Target, ribosomal protein L7Ae from Clostridium (possibly one domain of it): MNNKFYNFLNITRKSGNVLIGYNKCEDAIKHGKMKLVMMTEDLSQNSKDKFTKYCYDRDITIIRDMDKEELNAYLCSKEIKIIGITDENMSNKLLDLWRTTNN

Starting design, a 93-residue minibinder: GILFSVAEIMAEYKDNPKVFIFLVAKNDEYASDKIKAITIEEALQLDPSYKLPEDKLYVLILDKNGDPRGLWSLSEPGIVQKMRDQIAKVLAQ

Here is the predicted structure of the unmutated complex.
């Protein structure tokens, strides 16, 4: 639990700014509310391709191939494969933490 | 009680993206539909200089960038006014 990225991700979730799952993320992207998308390594290739195109077309940043076990452990879940961040400033902080921690 | 007053302030600003307000506690037992809560461990990772005895409750204010701008025990005299003053400073940025 000392990973600054996952700590802030959990704070972002507790602030109400994380969407979980395919349908919520797709809806938020289509309505222009999505700021950052994160996908686990085991999301189906069809879903990865679809969300990659959605995000590319809209200049939304994607973090791909996140470790399934780490993401779900920090979010207290077993089945999360895709999440999205709807707050611009929190998404920017998460990206900075991701690049610093996982580089 | 004081927790109710803190929760009312949280509701007032719940949709404002320039400020985030959390109850801070040892665990998530106080989280509810009305109360956004984080743990003491989560707050310490934001700012390791905090001194947060586990037998107390706190309120934490973050600015729009998720950076800590104020933390007080719920026992703090004048906590409601201190929260409102700090929120005003955060929103003025």
């Amino acid at each position: 639990m000392n990973n600054k990225f996952y700590n802030f991700l959990n704070i972002t979730r507790k602030s109400g700014n994380v969407l979980i799952g395919y349908n919520k993320c797709e809806d938020a992207i289509k309505h222009g509310k999505m700021k950052l998308v994160m996908m686990t390594e085991d999301l189906s290739q069809n879903s990865k391709d679809k969300f990659t195109k959605y995000c590319y077309d809209r200049d939304i940043t994607i973090i791909r191939d996140m470790d399934k076990e780490e993401l779900n452990a920090y979010l207290c879940s077993k089945e999360i494969k895709i999440i999205g961040i709807t707050d611009e400033n929190m998404s920017n902080k998460l990206l900075d933490l991701w690049r610093t921690t996982n580089n | 009680g004081i927790l109710f007053s803190v929760a009312e302030i949280m509701a007032e600003y719940k949709d404002n993206p320039k400020v985030f307000i959390f109850l801070v506690a040892k665990n998530d037992e106080y989280a509810s539909d009305k109360i956004k809560a984080i743990t003491i461990e989560e707050a310490l990772q934001l700012d390791p200089s905090y001194k947060l005895p586990e037998d107390k409750l706190y309120v934490l204010i973050l600015d729009k960038n998720g950076d800590p701008r104020g933390l007080w025990s719920l026992s703090e005299p004048g906590i409601v006014q201190k929260m409102r003053d700090q929120i005003a400073k955060v929103l003025a940025q």

The starting design lay against the target's helical residues N7, F8, N10, I11, K14, S15, M90 and K93. The binder's strands supplied F20, F22 and I38, its second helix E42, Q45 and L46, and its loops D28, K36, G66 and D67. All structures and binding effects here were computed, not measured.

Each variant was compared with the working design, the best up to that point. Changes always refer to binder residues.

## Variant 1

L46F with N65E ranked far worse. L46 had packed against target F8 and I11, while loop residue N65 only grazed target N89 and K93. The variant could not be placed reliably on the target, and neither change could be blamed alone.

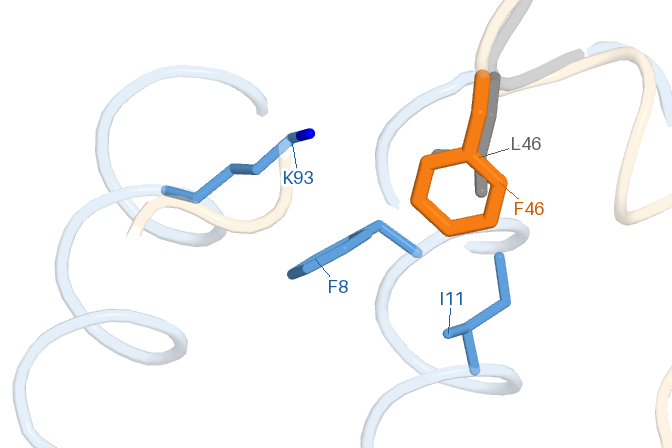
L46F overlaid on the earlier pose near target F8, I11 and K93, with the old side chain gray, the new one orange and target residues blue. The close-ups each come from a single predicted structure, whose polar contacts are dashed; the text goes by what most predictions agree on, which may be fewer bonds.

## Variant 2

With I38W and G66E, predicted affinity fell sharply. I38 had rested on target K14, and the G66 backbone had hydrogen-bonded to target K93. No dependable pose emerged; added bulk, added charge or the loss of glycine's flexibility could have been responsible.

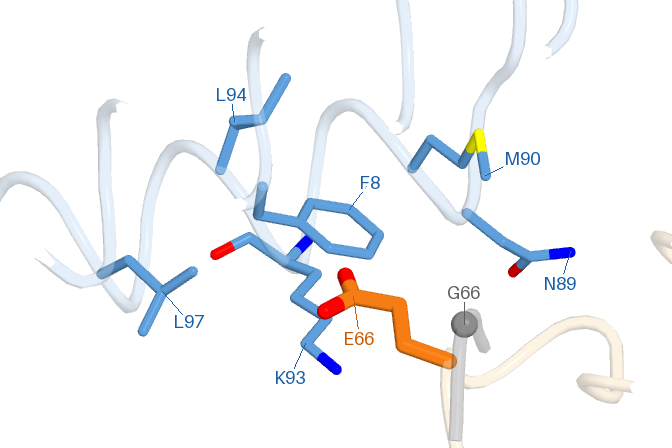
G66E overlaid on the earlier pose near target F8, M90 and K93.

## Variant 3

F20Y was predicted to bind far more tightly and became the working design. In the first strand, F20 had packed on target S15 and M90. Tyrosine kept the M90 contact and both packed against and hydrogen-bonded to target D87 and N89. Its hydroxyl probably suited this polar edge beside a nonpolar surface. The binder's P17 backbone also bonded to target N89, and I38 reached target I11, although F22 lost target K14.

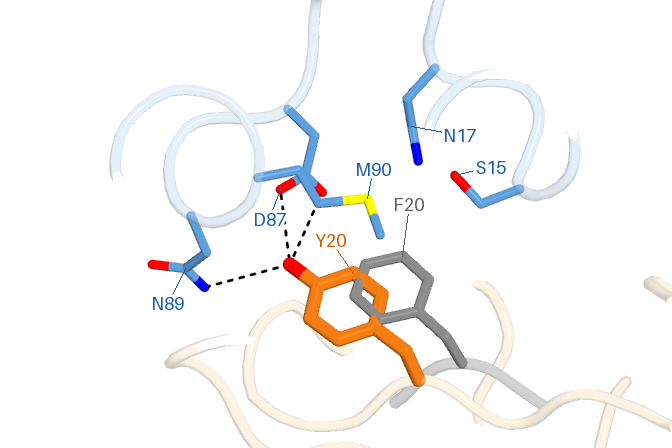
F20Y with target S15, D87, N89 and M90.

## Variant 4

D28W together with L46H was predicted to be very harmful. The changes removed the carboxylate that paired with target K14 and put a polar ring where leucine had met target I11. Either could explain why the binding pose became uncertain.

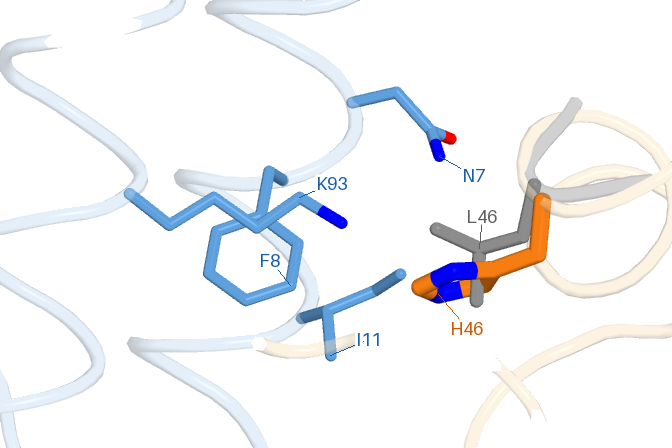
L46H overlaid on the earlier pose near target F8 and I11.

## Variant 5

Y20N lowered predicted affinity greatly. Asparagine only brushed target S15 and M90, losing tyrosine's hydrogen bonds to target D87 and N89, and the P17 bond to N89 went too. Polarity apparently was not enough without the ring's reach and packing surface.

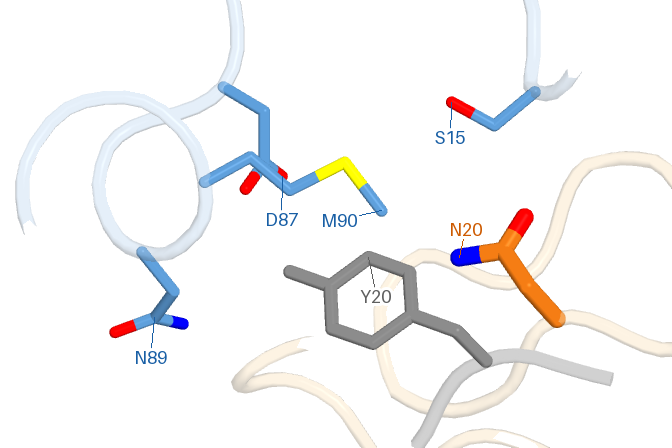
Y20N with target S15, D87, N89 and M90.

## Variant 6

E42D ranked worse. Aspartate kept the salt bridge to target K14 and the packing on I11, and gained a hydrogen bond to target N10. However, it stopped packing on N7 and K14 and lost a backbone bond to N7. The shorter side chain may have covered the target helix less well in this design.

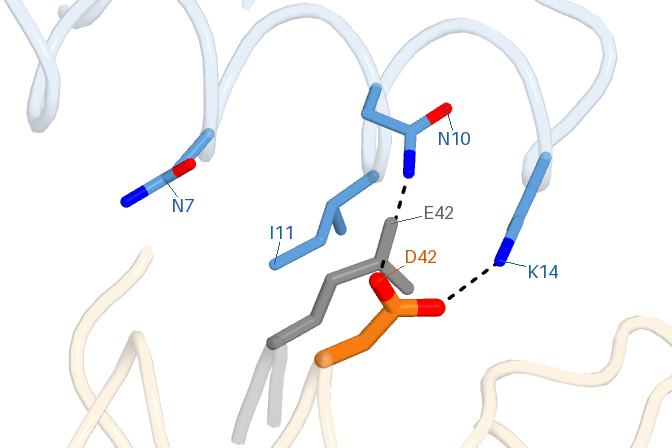
E42D with target N7, N10, I11 and K14.

## Variant 7

The pair F22M and A37E was predicted to bind much more weakly. Methionine packed on target I11 and S15 as phenylalanine had, and glutamate, like alanine, hardly reached target K14. Nearby, the binder's K36 lost its hydrogen bond and packing with target S15. That may have contributed, but could not be traced to either change.

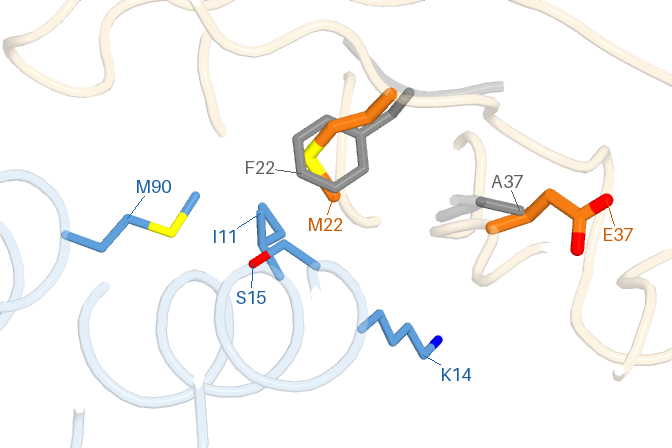
F22M and A37E with target I11, K14, S15 and M90.

## Variant 8

Predicted affinity dropped steeply with L62E. This third-strand leucine had made only glancing contact with target F8, yet the variant had no reliable pose. Leucine may have supported the binder's own nonpolar packing, where a charge would be costly.

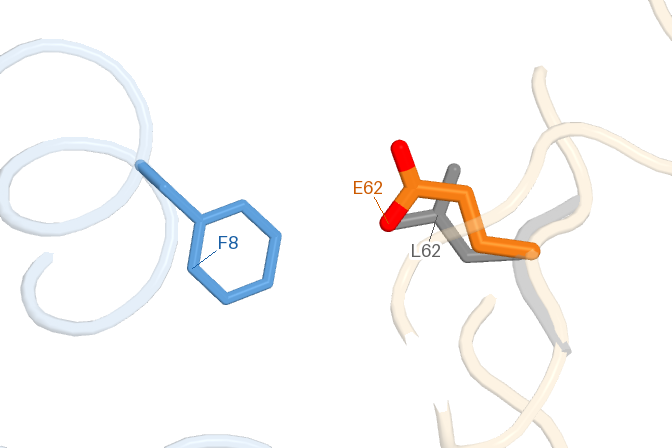
L62E overlaid on the earlier pose near target F8.

## Variant 9

L62G with K64E ranked far below the working design. Glycine made no lasting target contact, while E64 packed on target N89, which lysine had only skimmed. Both Y20 and P17 lost their hydrogen bonds to N89. Either removing leucine's support or reversing the loop's charge might have disturbed this edge.

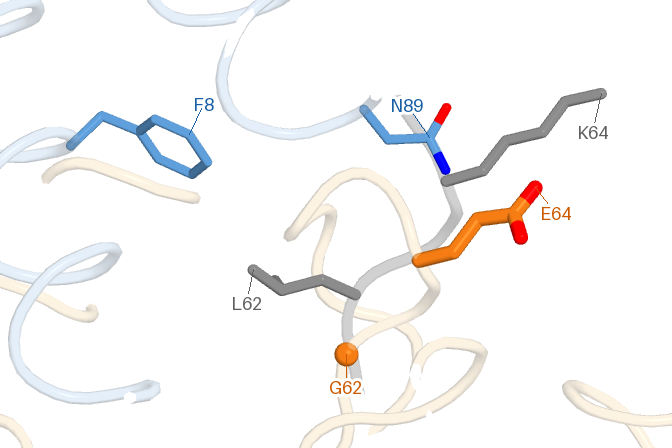
L62G and K64E with target F8 and N89.

## Variant 10

P17H was predicted to be harmless, ranking about the same, and was not kept. Histidine preserved this loop's backbone bond to target N89 and added a hydrogen bond to target D87. Y20 lost its bond to N89, so gain and loss may have cancelled.

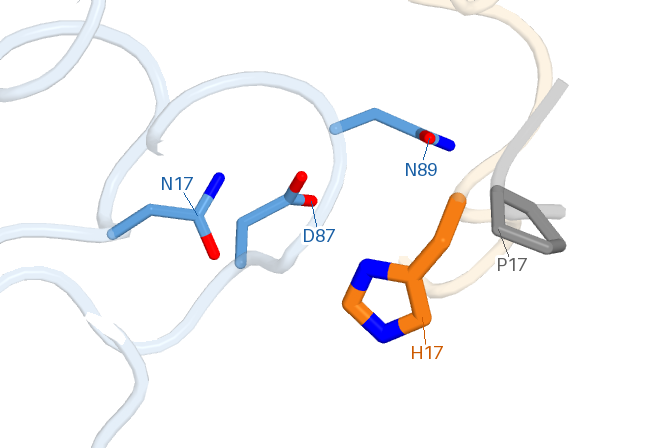
P17H with target N17, D87 and N89.

## Variant 11

A37D caused a large fall in predicted affinity. Alanine in the second strand had scarcely met target K14, whereas the aspartate's backbone hydrogen-bonded to it. But the D28 salt bridge to K14 vanished, as did the bonds from K36 to target S15 and G66 to target K93. An acid here seemed to unsettle the surrounding interface, consistent with the variant containing A37E.

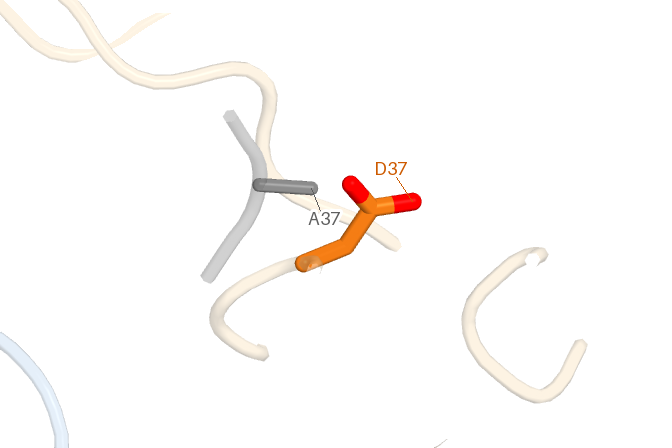
A37D, with no target residue close enough to be drawn.

## Variant 12

I38D was predicted to be severely harmful. Isoleucine had packed on target I11 and K14, and with aspartate the pose was no longer dependable. Despite the nearby positive charge, this position probably needed a nonpolar side chain against I11 and the lysine's hydrocarbon stem.

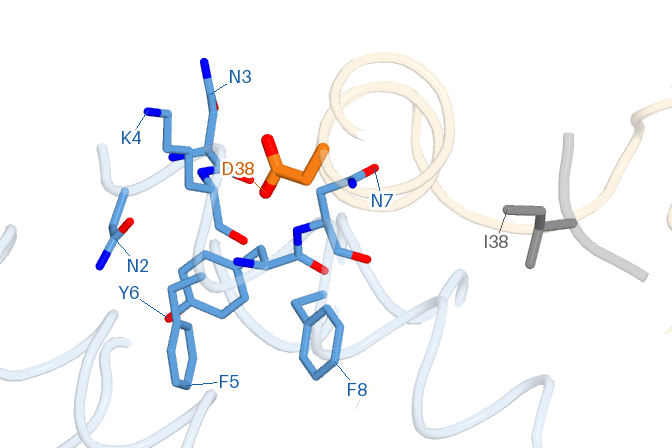
I38D overlaid on the earlier pose near target residues N2 through F8.

## Variant 13

Y20W was predicted to bind more weakly. Tryptophan packed broadly, on target S15, N17, D87 and M90, but made neither of tyrosine's hydrogen bonds, and P17 lost its bond to target N89. Extra aromatic surface apparently could not replace a well-placed hydroxyl.

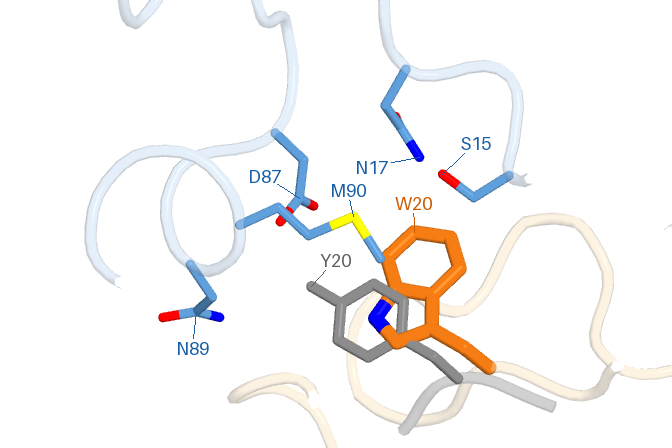
Y20W with target S15, N17, D87, N89 and M90.

## Variant 14

F22T ranked much worse. The phenyl ring had covered target I11 and S15 from the first strand, and the variant had no trustworthy pose. Threonine was probably too small and polar to fill that space.

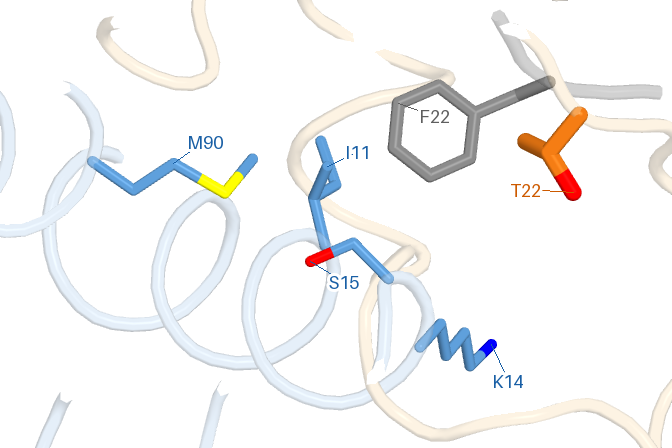
F22T overlaid on the earlier pose near target I11, K14 and S15.

## Variant 15

Combining Y20R and F22I sent predicted affinity far down. Both rings were gone, one from beside target D87, N89 and M90, the other from target I11 and S15. Arginine could in principle pair with D87, but no convincing pose appeared, and the two effects could not be separated.

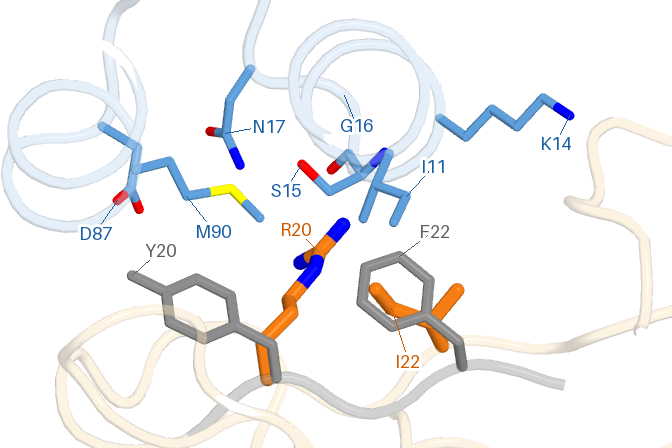
Y20R and F22I overlaid on the earlier pose near target I11, S15, D87 and M90.

## Variant 16

With G66L and Q93E, predicted affinity rose, and both changes entered the working design. G66 had offered only a backbone bond to target K93, whereas leucine packed on target F8, M90 and K93. The binder's residue 93 made no lasting target contact before or after. Covering the nonpolar patch was thus the likelier cause, though neither change was tested alone.

Elsewhere, Q45 gained a hydrogen bond to target N7. The variant ranked better despite losing the D67 salt bridge to target K93, the K36 bond to target S15 and the E42 backbone bond to N7.

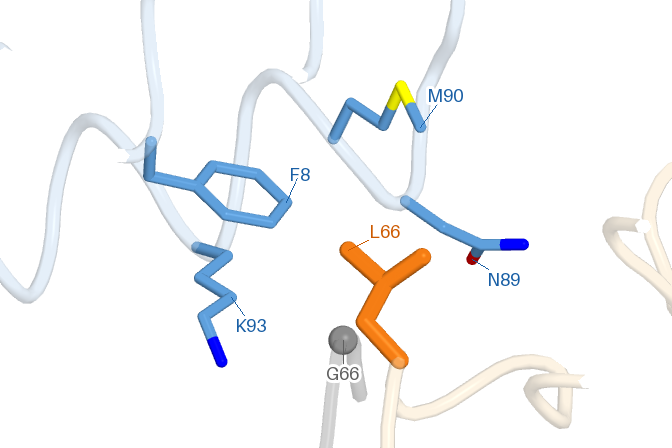
G66L with target F8, N89, M90 and K93.

## Variant 17

L66F left predicted affinity essentially unchanged, so leucine stayed. Phenylalanine covered the same target residues, F8, M90 and K93, and also reached N89, while Q45 lost its bond to target N7. The patch seemed to accept either nonpolar shape.

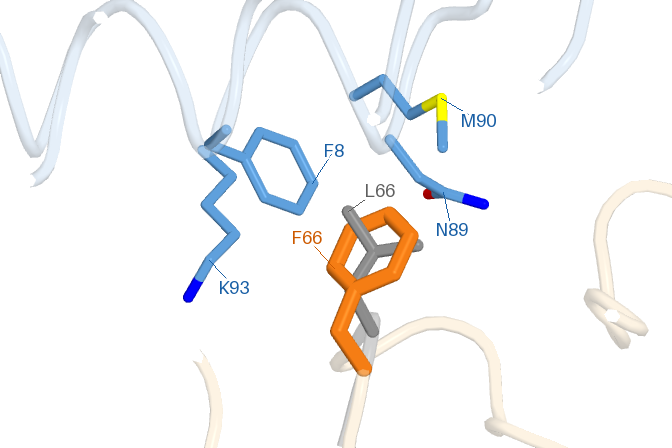
L66F with target F8, N89, M90 and K93.

## Variant 18

L46A ranked worse. Leucine had packed on target F8 and I11, but alanine made only faint contact with target N7 and I11, and Q45 lost its bond to N7. A methyl group was probably too short to bridge from the binder's helix to this surface.

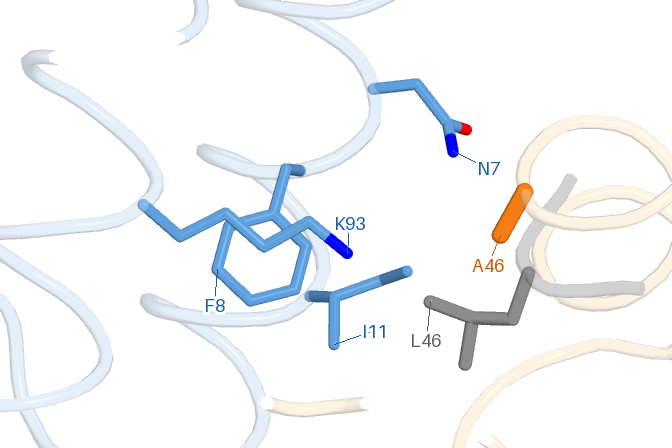
L46A with target N7, F8 and I11.

## Variant 19

E42D with Y50L ranked level with the working design and was not carried forward. Aspartate retained the salt bridge to target K14 and the packing on I11, but lost the N10 hydrogen bond and the packing on K14. Loop position 50 had no persistent target contact as either residue. The contacts did not explain why E42D was tolerated here but ranked worse alone; Y50L or the changes adopted in between may have mattered.

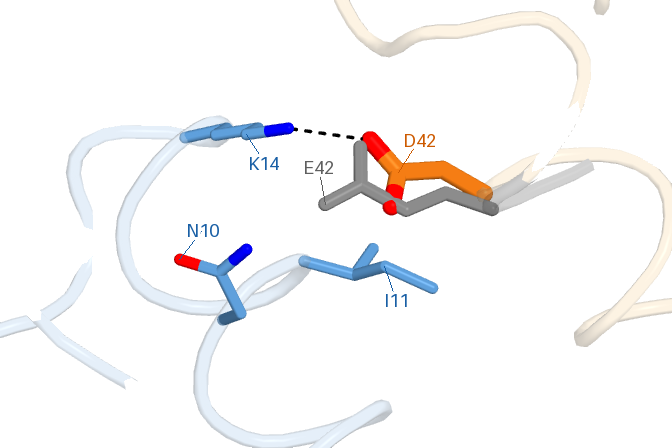
E42D with target N10, I11 and K14.

## The final design

The best design overall was variant 16, carrying F20Y, G66L and Q93E. It ranked far better than the start, and its interface was predicted with confidence.

Final sequence: GILFSVAEIMAEYKDNPKVYIFLVAKNDEYASDKIKAITIEEALQLDPSYKLPEDKLYVLILDKNLDPRGLWSLSEPGIVQKMRDQIAKVLAE

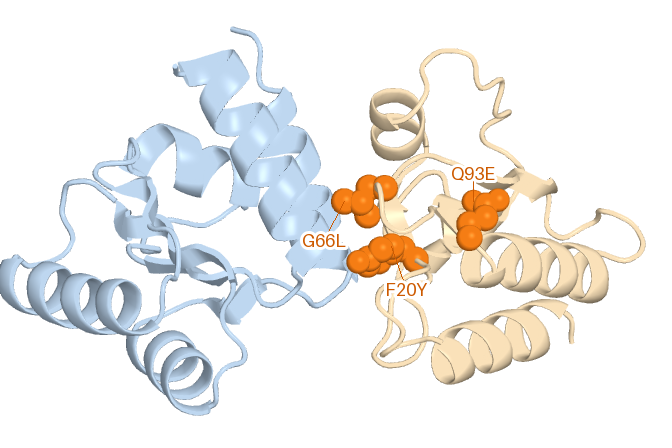
The whole final complex, with the target pale blue, the binder pale orange and side chains that differ from the start as orange spheres.

## What the predictions favored

The predictions favored nonpolar cover over target F8, I11 and M90, bordered by polar contacts. At binder position 20, tyrosine ranked above phenylalanine, tryptophan and asparagine, probably because it packed on M90 while hydrogen-bonding to target D87 and N89. F22, I38 and L46 covered target I11, and smaller, more polar residues at 22 and 38, or alanine at 46, ranked worse. At position 66, leucine or phenylalanine suited target F8, M90 and K93, though the gain over glycine was seen only alongside Q93E.

Around this core, the favored design paired D28 and E42 with target K14 and hydrogen-bonded Q45 to target N7. Glutamate was the safer choice at 42, while D28 was never changed alone. The predictions argued against adding acids at strand positions 37, 38 and 62, even near a target lysine, and favored keeping A37 and L62 despite how little they touched the target.